Target, thioredoxin domain-containing protein 17 from Atta: MVPSIERRYVQGYEKFLEITNLGSPEQPNYVLFTGTKLPDTGKSWCSDCVEAEPFIETGFADAPQGTILLTVEVGNRAFWKDPNCPFRTNRCTRLKVLPTLVKWRTEKRLEGDQLLNSDLIEMLLSDVDAD

Starting nanobody: QVQLVESGGGLVQPGGSLRLSCAASGFTLSDYLMSWVRQAPGEGFEWVSSIVDTGYVVDGDSAKGRFTTSRDDAKNTLYLQMSNLQPEDTGVYYCATQGFAYYPKGLDSWGQGTQVTVSS

Predicted structure:
């Protein structure tokens, strides 16, 4: 039986800041930034994000019990493509691409097609530093 | 070298106003996410508000409608304008910077706090 992780979901930059604020009793261990899911399909408008989902899910299946993964839906495609998108411009996130998976409060992240590489995901999730 | 110094606290009657200041040194305040956090006696920390590098402000429930967060980039100073203060707002108010994934954890800094007391 694979250990369960705790999954949390928010939409937009405001909710992302609220859930990660300094007064929050539990901070996520990892944050996944992804394109918002479309109501009709239940899938993200971001095809790269959809392609990465099974690799991310497989990687987290082996994560330690009690790991918290926060998924942040950044907004619709028009919002994300705007060069003034707060996820892109604010130094707190400085996103360049979707999907992006961050080991929270560290310098470590995987971007775009790196999330199609199971070995890179395992390295990010391990206790060993990923170079 | 990084230092945050809060000031402007004091004793005020219910319904009163105070303006808190947080002077930053050793870093450029507008390059970081800055927060106001408070702690009532015997309580945990309560997030009041945050302001990001671009000036976008997010308020906690306690701040909405009563408190305004701002900063003066020329003075490298963060402000909290508080109005309609009530006894439950009594506590020590801290300004703090929060490290994110990009910034190493060595940038998580808190001031020593300023006391706000609202007496009935």
């Amino acid at each position: 039986m694979v250990p369960s992780i705790e999954r949390r979901y928010v939409q937009g930059y405001e909710k992302f800041l609220e859930i990660t604020n300094l007064g929050s009793p539990e901070q996520p261990n990892y944050v996944l930034f992804t394109g918002t899911k479309l109501p009709d399909t239940g899938k993200s408008w971001c095809s790269d994000c959809v392609e990465a989902e099974p690799f991310i899910e497989t990687g987290f299946a082996d994560a330690p019990q009690g790991t918290i993964l926060l998924t942040v839906e950044v907004g619709n495609r028009a919002f994300w493509k705007d060069p003034n998108c707060p996820f892109r411009t604010n130094r707190c996130t400085r996103l360049k691409v979707l999907p992006t998976l961050v080991k929270w409060r560290t310098e470590k992240r995987l971007e775009g097609d790196q999330l199609l590489n199971s070995d890179l995901i395992e390295m990010l999730l391990s206790d060993v530093d990923a170079d | 070298q990084v230092q945050l110094v809060e000031s402007g606290g004091g004793l005020v009657q219910p319904g009163g106003s105070l303006r808190l200041s947080c002077a930053a040194s050793g870093f450029t305040l507008s390059d970081y996410l800055m927060s106001w956090v408070r702690q009532a006696p015997g309580e945990g920390f309560e997030w009041v508000s945050s302001i990001v590098d671009t000036g976008y402000v997010v308020d906690g429930d306690s701040a909405k409608g009563r408190f305004t967060t701002s900063r003066d980039d020329a003075k490298n100073t963060l402000y909290l304008q508080m109005s309609n203060l009530q006894p439950e707002d009594t506590g020590v108010y801290y300004c703090a910077t929060q490290g994110f994934a990009y910034y190493p954890k060595g940038l998580d800094s808190w001031g020593q706090g300023t006391q706000v007391t609202v007496s009935s």

Numbering is sequential along each chain, with no antibody scheme. The site combines the target's helical residues Y13, E14, L17, E18, P86 and T89 with loop stretches N21–G23, N90–C92 and W104–E107. The starting nanobody, our first baseline, engages it through all three CDRs and framework residues W47 and W110. All structures and changes in binding come from a computer model evaluating predicted interfaces, with nothing measured.

## Mutant 1

With S35→L in CDR1 and T97→I in CDR3, the modelled interface deteriorates sharply. S35 has no consistent partner, and T97 only grazes the target's L22. The mutant cannot be placed reliably, so it is only an inference that these larger, hydrophobic side chains disturb the loops' support.

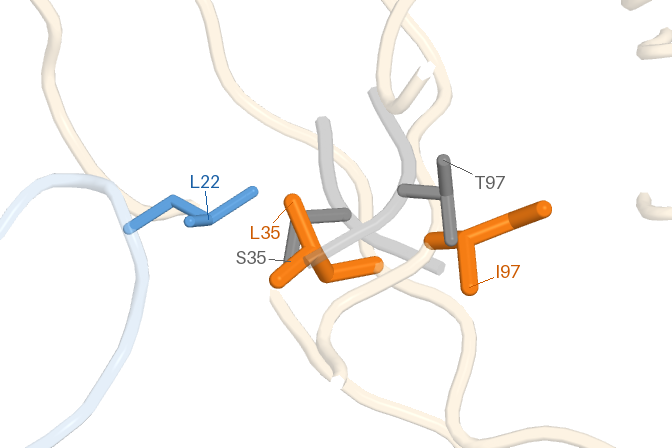
S35→L and T97→I near the target's L22, with old side chains gray, new ones orange and target residues blue. Throughout, dashed lines are the polar contacts of just the one model drawn; the discussion ignores those that don't recur across predictions.

## Mutant 2

V58→I in CDR2, paired with Y102→W in CDR3, ranks worse. V58 rests against the target's E14 and L17, and Y102 against its R94. Both replacements add bulk where contact already exists, but the placement is too uncertain to show whether either causes crowding.

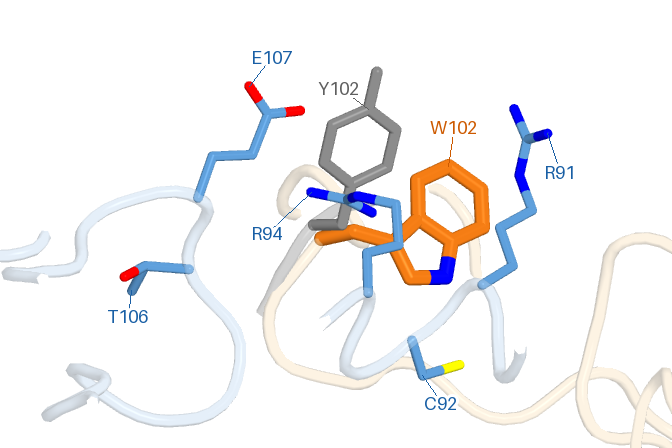
Y102→W with the target's R91, C92, R94, T106 and E107.

## Mutant 3

D31→N in CDR1 together with T97→D is predicted to be strongly deleterious, and no dependable binding mode emerges. Asparagine lacks the charge for D31's salt bridge to the target's R91, while aspartate brings charge to a position beside its hydrophobic L22. Either could contribute.

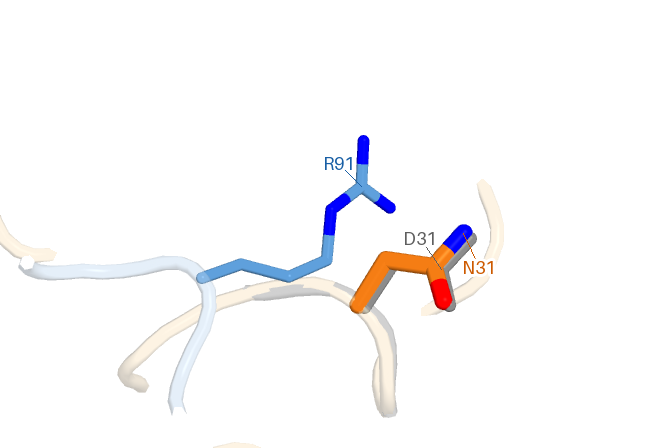
D31→N beside the target's R91, with the mutant laid onto the earlier design's pose.

## Mutant 4

Combining V52→Y in CDR2 with F100→W in CDR3 ranks far worse. V52 meets the target's Y13 and N90, and F100 nestles among its F16, L17, C92 and W104. Larger rings may overfill these spaces, though the model finds no convincing arrangement to inspect.

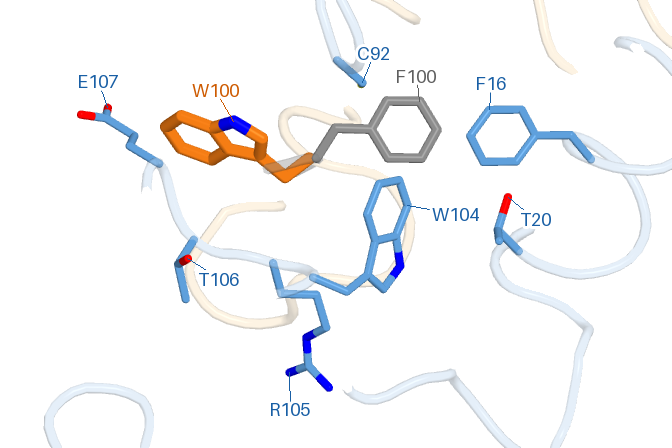
F100→W with target residues including F16, C92 and W104.

## Mutant 5

The modelled interface improves with S30→D in CDR1 and V52→Q, and this mutant becomes the baseline. Q52 keeps valine's contacts with the target's Y13 and N90, reaches P86, and hydrogen-bonds to T89 and the P86 backbone. A slender side chain with an amide tip seems well suited to this partly polar patch.

Position 30 has no steady partner before or after, making Q52 the likelier contributor, although the two are not tested separately. The gain comes despite losing the hydrogen bond from the binder's G99 backbone to the target's R105.

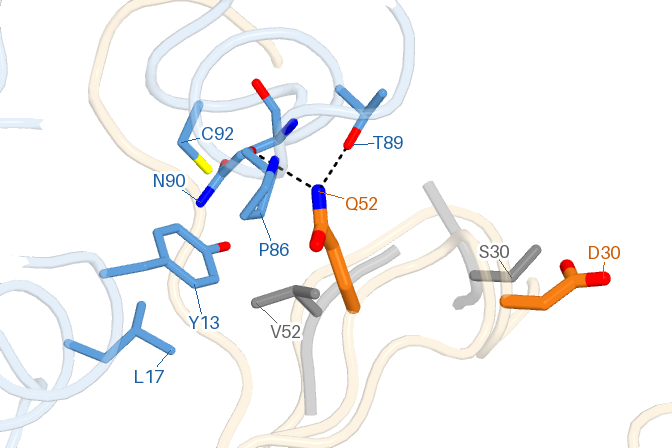
V52→Q and S30→D, with target residues including Y13, P86, T89 and N90.

## Mutant 6

D31→Q with D108→S in CDR3 is predicted to be deleterious. Q31 retains a backbone hydrogen bond to the target's R91 but gives up the salt bridge. S108 loses both aspartate's salt bridge to the target's R105 and its contact with L22.

The binder's Q98 also loses its hydrogen bond to the L22 backbone, and its Y102 leaves the target's R94. A new contact between binder Y103 and target R105 apparently cannot compensate.

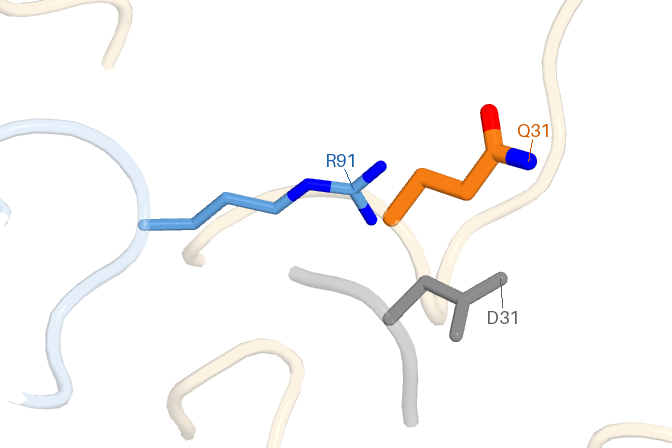
D31→Q beside the target's R91.

## Mutant 7

With S50→I in CDR2 and A101→T in CDR3, the design ranks much worse. S50 just brushes the target's L17, while A101 lies against its R105 and T106. Branched side chains may fit these positions poorly, but there is no trustworthy pose to confirm that.

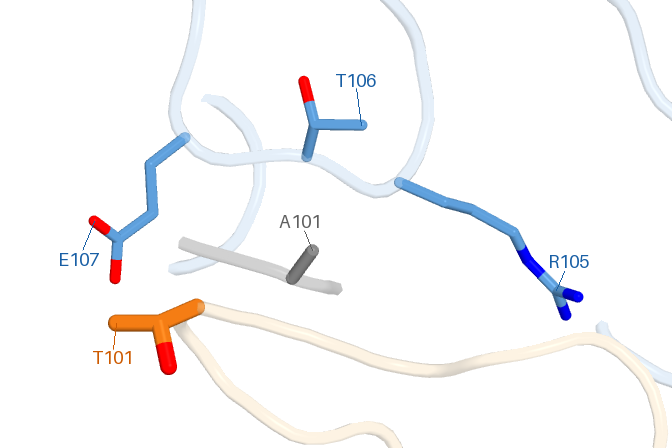
A101→T with the target's R105, T106 and E107.

## Mutant 8

D59→Y in CDR2 and D108→W make the modelled interface deteriorate. Position 59 stays marginal to the target's E14. W108 covers the target's L22 and R105 but cannot form a salt bridge, and the binder's Q98 loses both its N21 contact and its bond to the L22 backbone. Serine and tryptophan have now each accompanied a decline, suggesting that charge matters at 108.

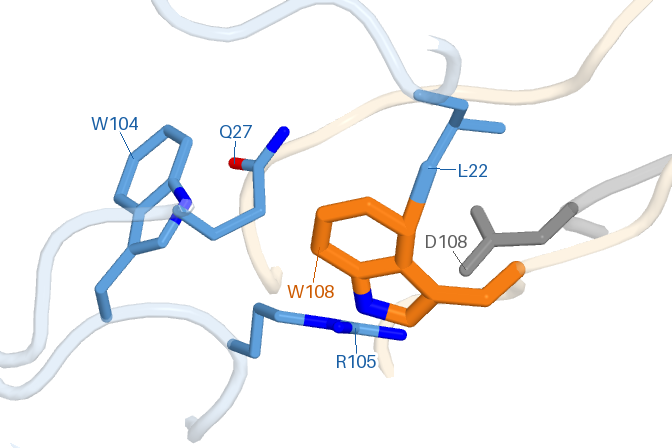
D108→W with the target's L22, Q27, W104 and R105.

## Mutant 9

S50→W plus V58→H is predicted to be severely deleterious, leaving the binder's position unresolved. In the baseline, S50 skims the target's L17 and V58 fits against its Y13, E14 and L17. Two rings probably demand more room than this helix face offers.

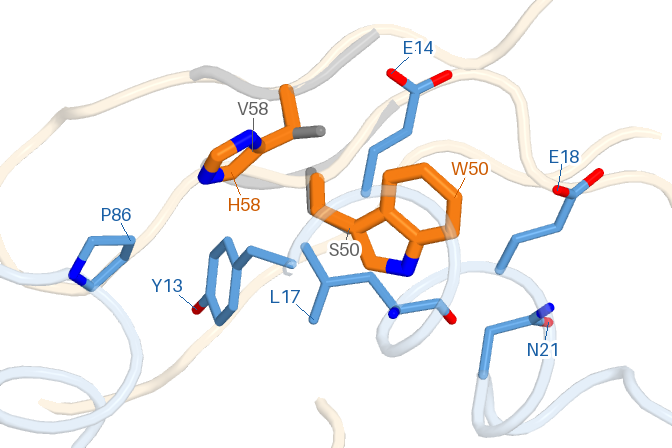
V58→H and S50→W near the target's Y13, E14 and L17, with the mutant laid onto the earlier design's pose.

## Mutant 10

S50→Q with Y102→W ranks worse. Locally, both look productive: Q50 hydrogen-bonds to the target's Y13 and leans on L17, while W102 adds the target's R91 to tyrosine's C92 and R94 contacts. However, the binder's D31 loses its salt bridge to R91, and its Q98 again loses the N21 contact and L22 backbone bond. The new contacts may come at the expense of the wider fit.

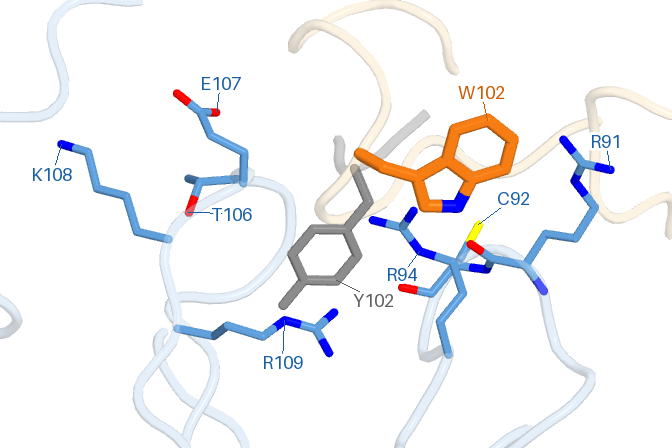
Y102→W with target residues including R91, C92 and R94.

## Mutant 11

G99→F and A101→P, both in CDR3, are predicted to be beneficial and join the baseline. G99 has only a glancing contact with the target's C92, and F99 has no stable partner. Position 101 moves from the target's R105 and T106 to C92, while the binder's F100 picks up R105.

Replacing glycine and introducing proline both restrict the backbone, so a better-organized loop is a plausible explanation. The contacts alone do not account for the gain: binder D31 loses its R91 salt bridge, Q52 its P86 backbone bond, and Q98 its N21 contact.

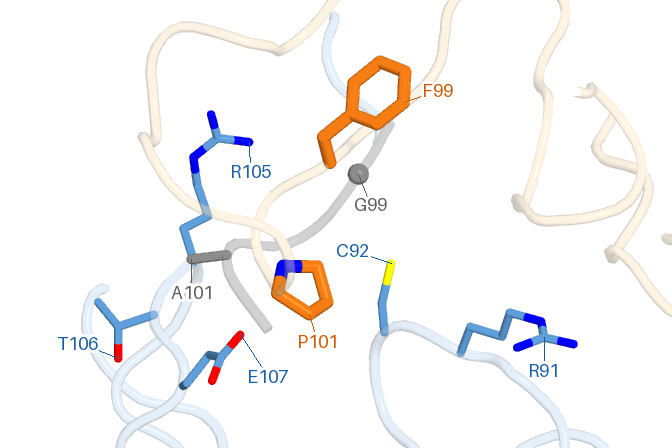
A101→P and G99→F with the target's R91, C92, R105, T106 and E107.

## Mutant 12

The modelled interface deteriorates with T54→Y in CDR2 and F100→V. Position 54 loses its faint contact with the target's T89. F100 lies against the target's C92, W104 and R105, whereas V100 scarcely reaches C92 and T93. Valine seems to surrender that packing with little in return, although the binder's Q98 trades the target's L22 for a hydrogen bond to T20.

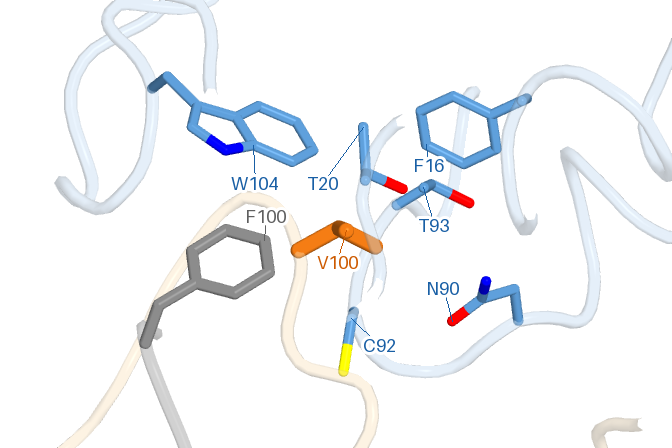
F100→V with target residues including C92, T93 and W104, with the old binder laid onto the new pose.

## Mutant 13

D53→E and T54→N, neighbours in CDR2, are predicted to be about neutral, so the baseline stays. E53 exchanges aspartate's salt bridge to the target's R91 for side-chain packing and a hydrogen bond to its backbone. N54, like threonine, hardly reaches the target's T89, and the binder's Q52 regains its P86 backbone bond. These exchanges appear to balance.

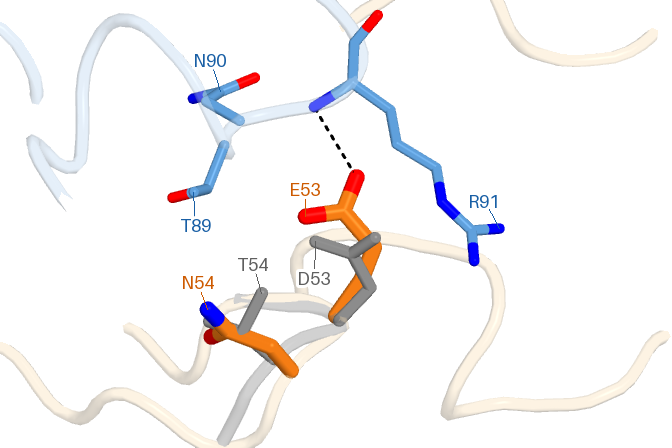
D53→E and T54→N with the target's T89, N90 and R91.

## Mutant 14

A96→T with F100→P, both in CDR3, ranks better and is carried forward. Position 96 remains at the fringe of the target's L22. P100 leaves phenylalanine's partners, C92, W104 and R105, for the target's R91, and the binder's Q98 now reaches C92.

An aromatic ring at 100 is therefore dispensable in this setting. Unlike valine, proline constrains the backbone tightly, and beside P101 it may set a favorable loop shape. T96 could also contribute.

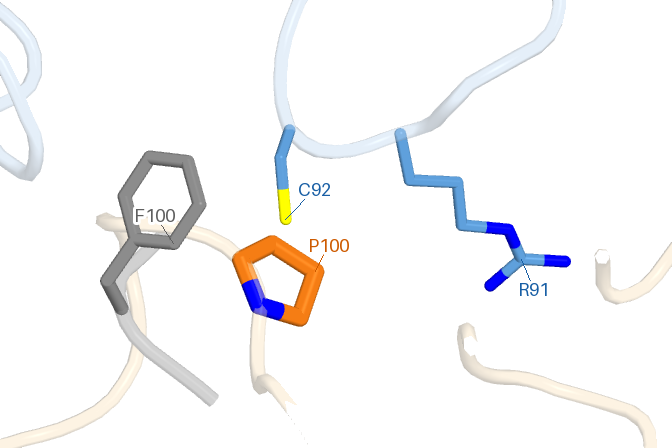
F100→P near the target's R91 and C92, with the old binder laid onto the new pose.

## Mutant 15

With Q52→Y and Q98→Y, the modelled interface deteriorates badly and no credible pose remains. In the baseline, Q52 hydrogen-bonds to the target's Y13 and T89, while Q98 lies against its L22 and C92. Rigid rings may be unable to follow the glutamines' paths. Tyrosine at 52 again accompanies a large decline, though never as the sole mutation.

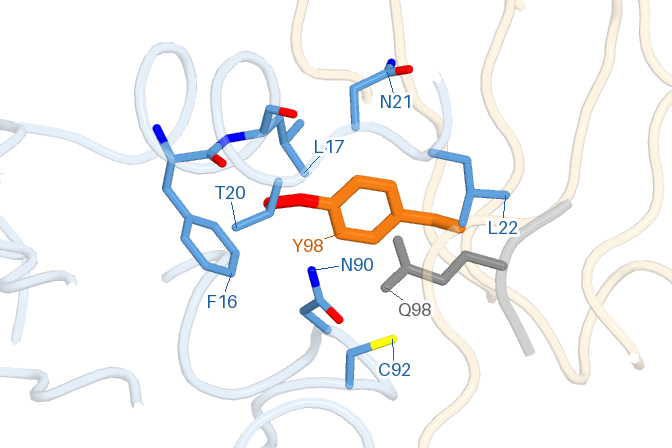
Q98→Y with target residues including L17, L22 and C92.

## What the target favors

The best design is mutant 14, carrying S30→D, V52→Q, A96→T, G99→F, F100→P and A101→P. It ranks far better than the start and has a confidently predicted interface.

Final nanobody: QVQLVESGGGLVQPGGSLRLSCAASGFTLDDYLMSWVRQAPGEGFEWVSSIQDTGYVVDGDSAKGRFTTSRDDAKNTLYLQMSNLQPEDTGVYYCTTQFPPYYPKGLDSWGQGTQVTVSS

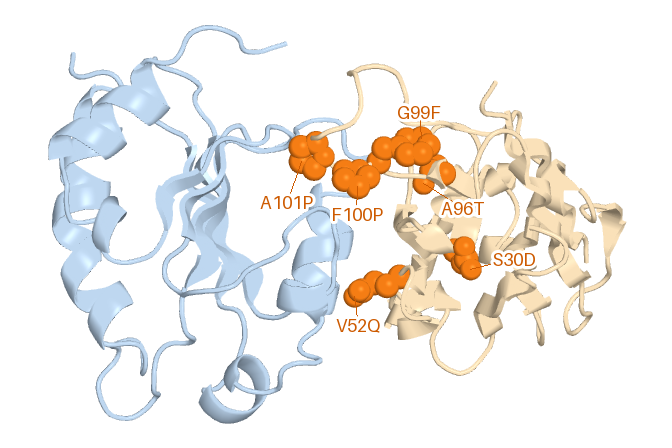
The final complex, with the target pale blue, the binder pale orange and side chains that differ from the start as orange spheres.

Along the target's Y13–E18 helix, the predictions favor a nonpolar surface made from the binder's W47, Y56 and compact V58, with K64 supplying a positive charge for the target's E14. Binder position 52 is best served by glutamine, which can both pack and hydrogen-bond around the target's Y13 and T89.

The target's arginines pair with acidic side chains: R91 with the binder's D53, and R105 with its D108. The binder's D31 contributes a backbone bond to R91, and its K105 forms a salt bridge with the target's D131. In CDR3, the model favors a proline pair, with P100 against the target's R91 and P101 along its R105–E107. Slender Q98 and framework W110 cover the target's L22.

The predictions discourage enlarging binder positions 50 and 58, placing tyrosine at 52 or tryptophan at 102, replacing T97 with isoleucine or aspartate, and removing the charge at 31 or 108. Each warning rests on paired mutations, so it is a tendency rather than an isolated effect.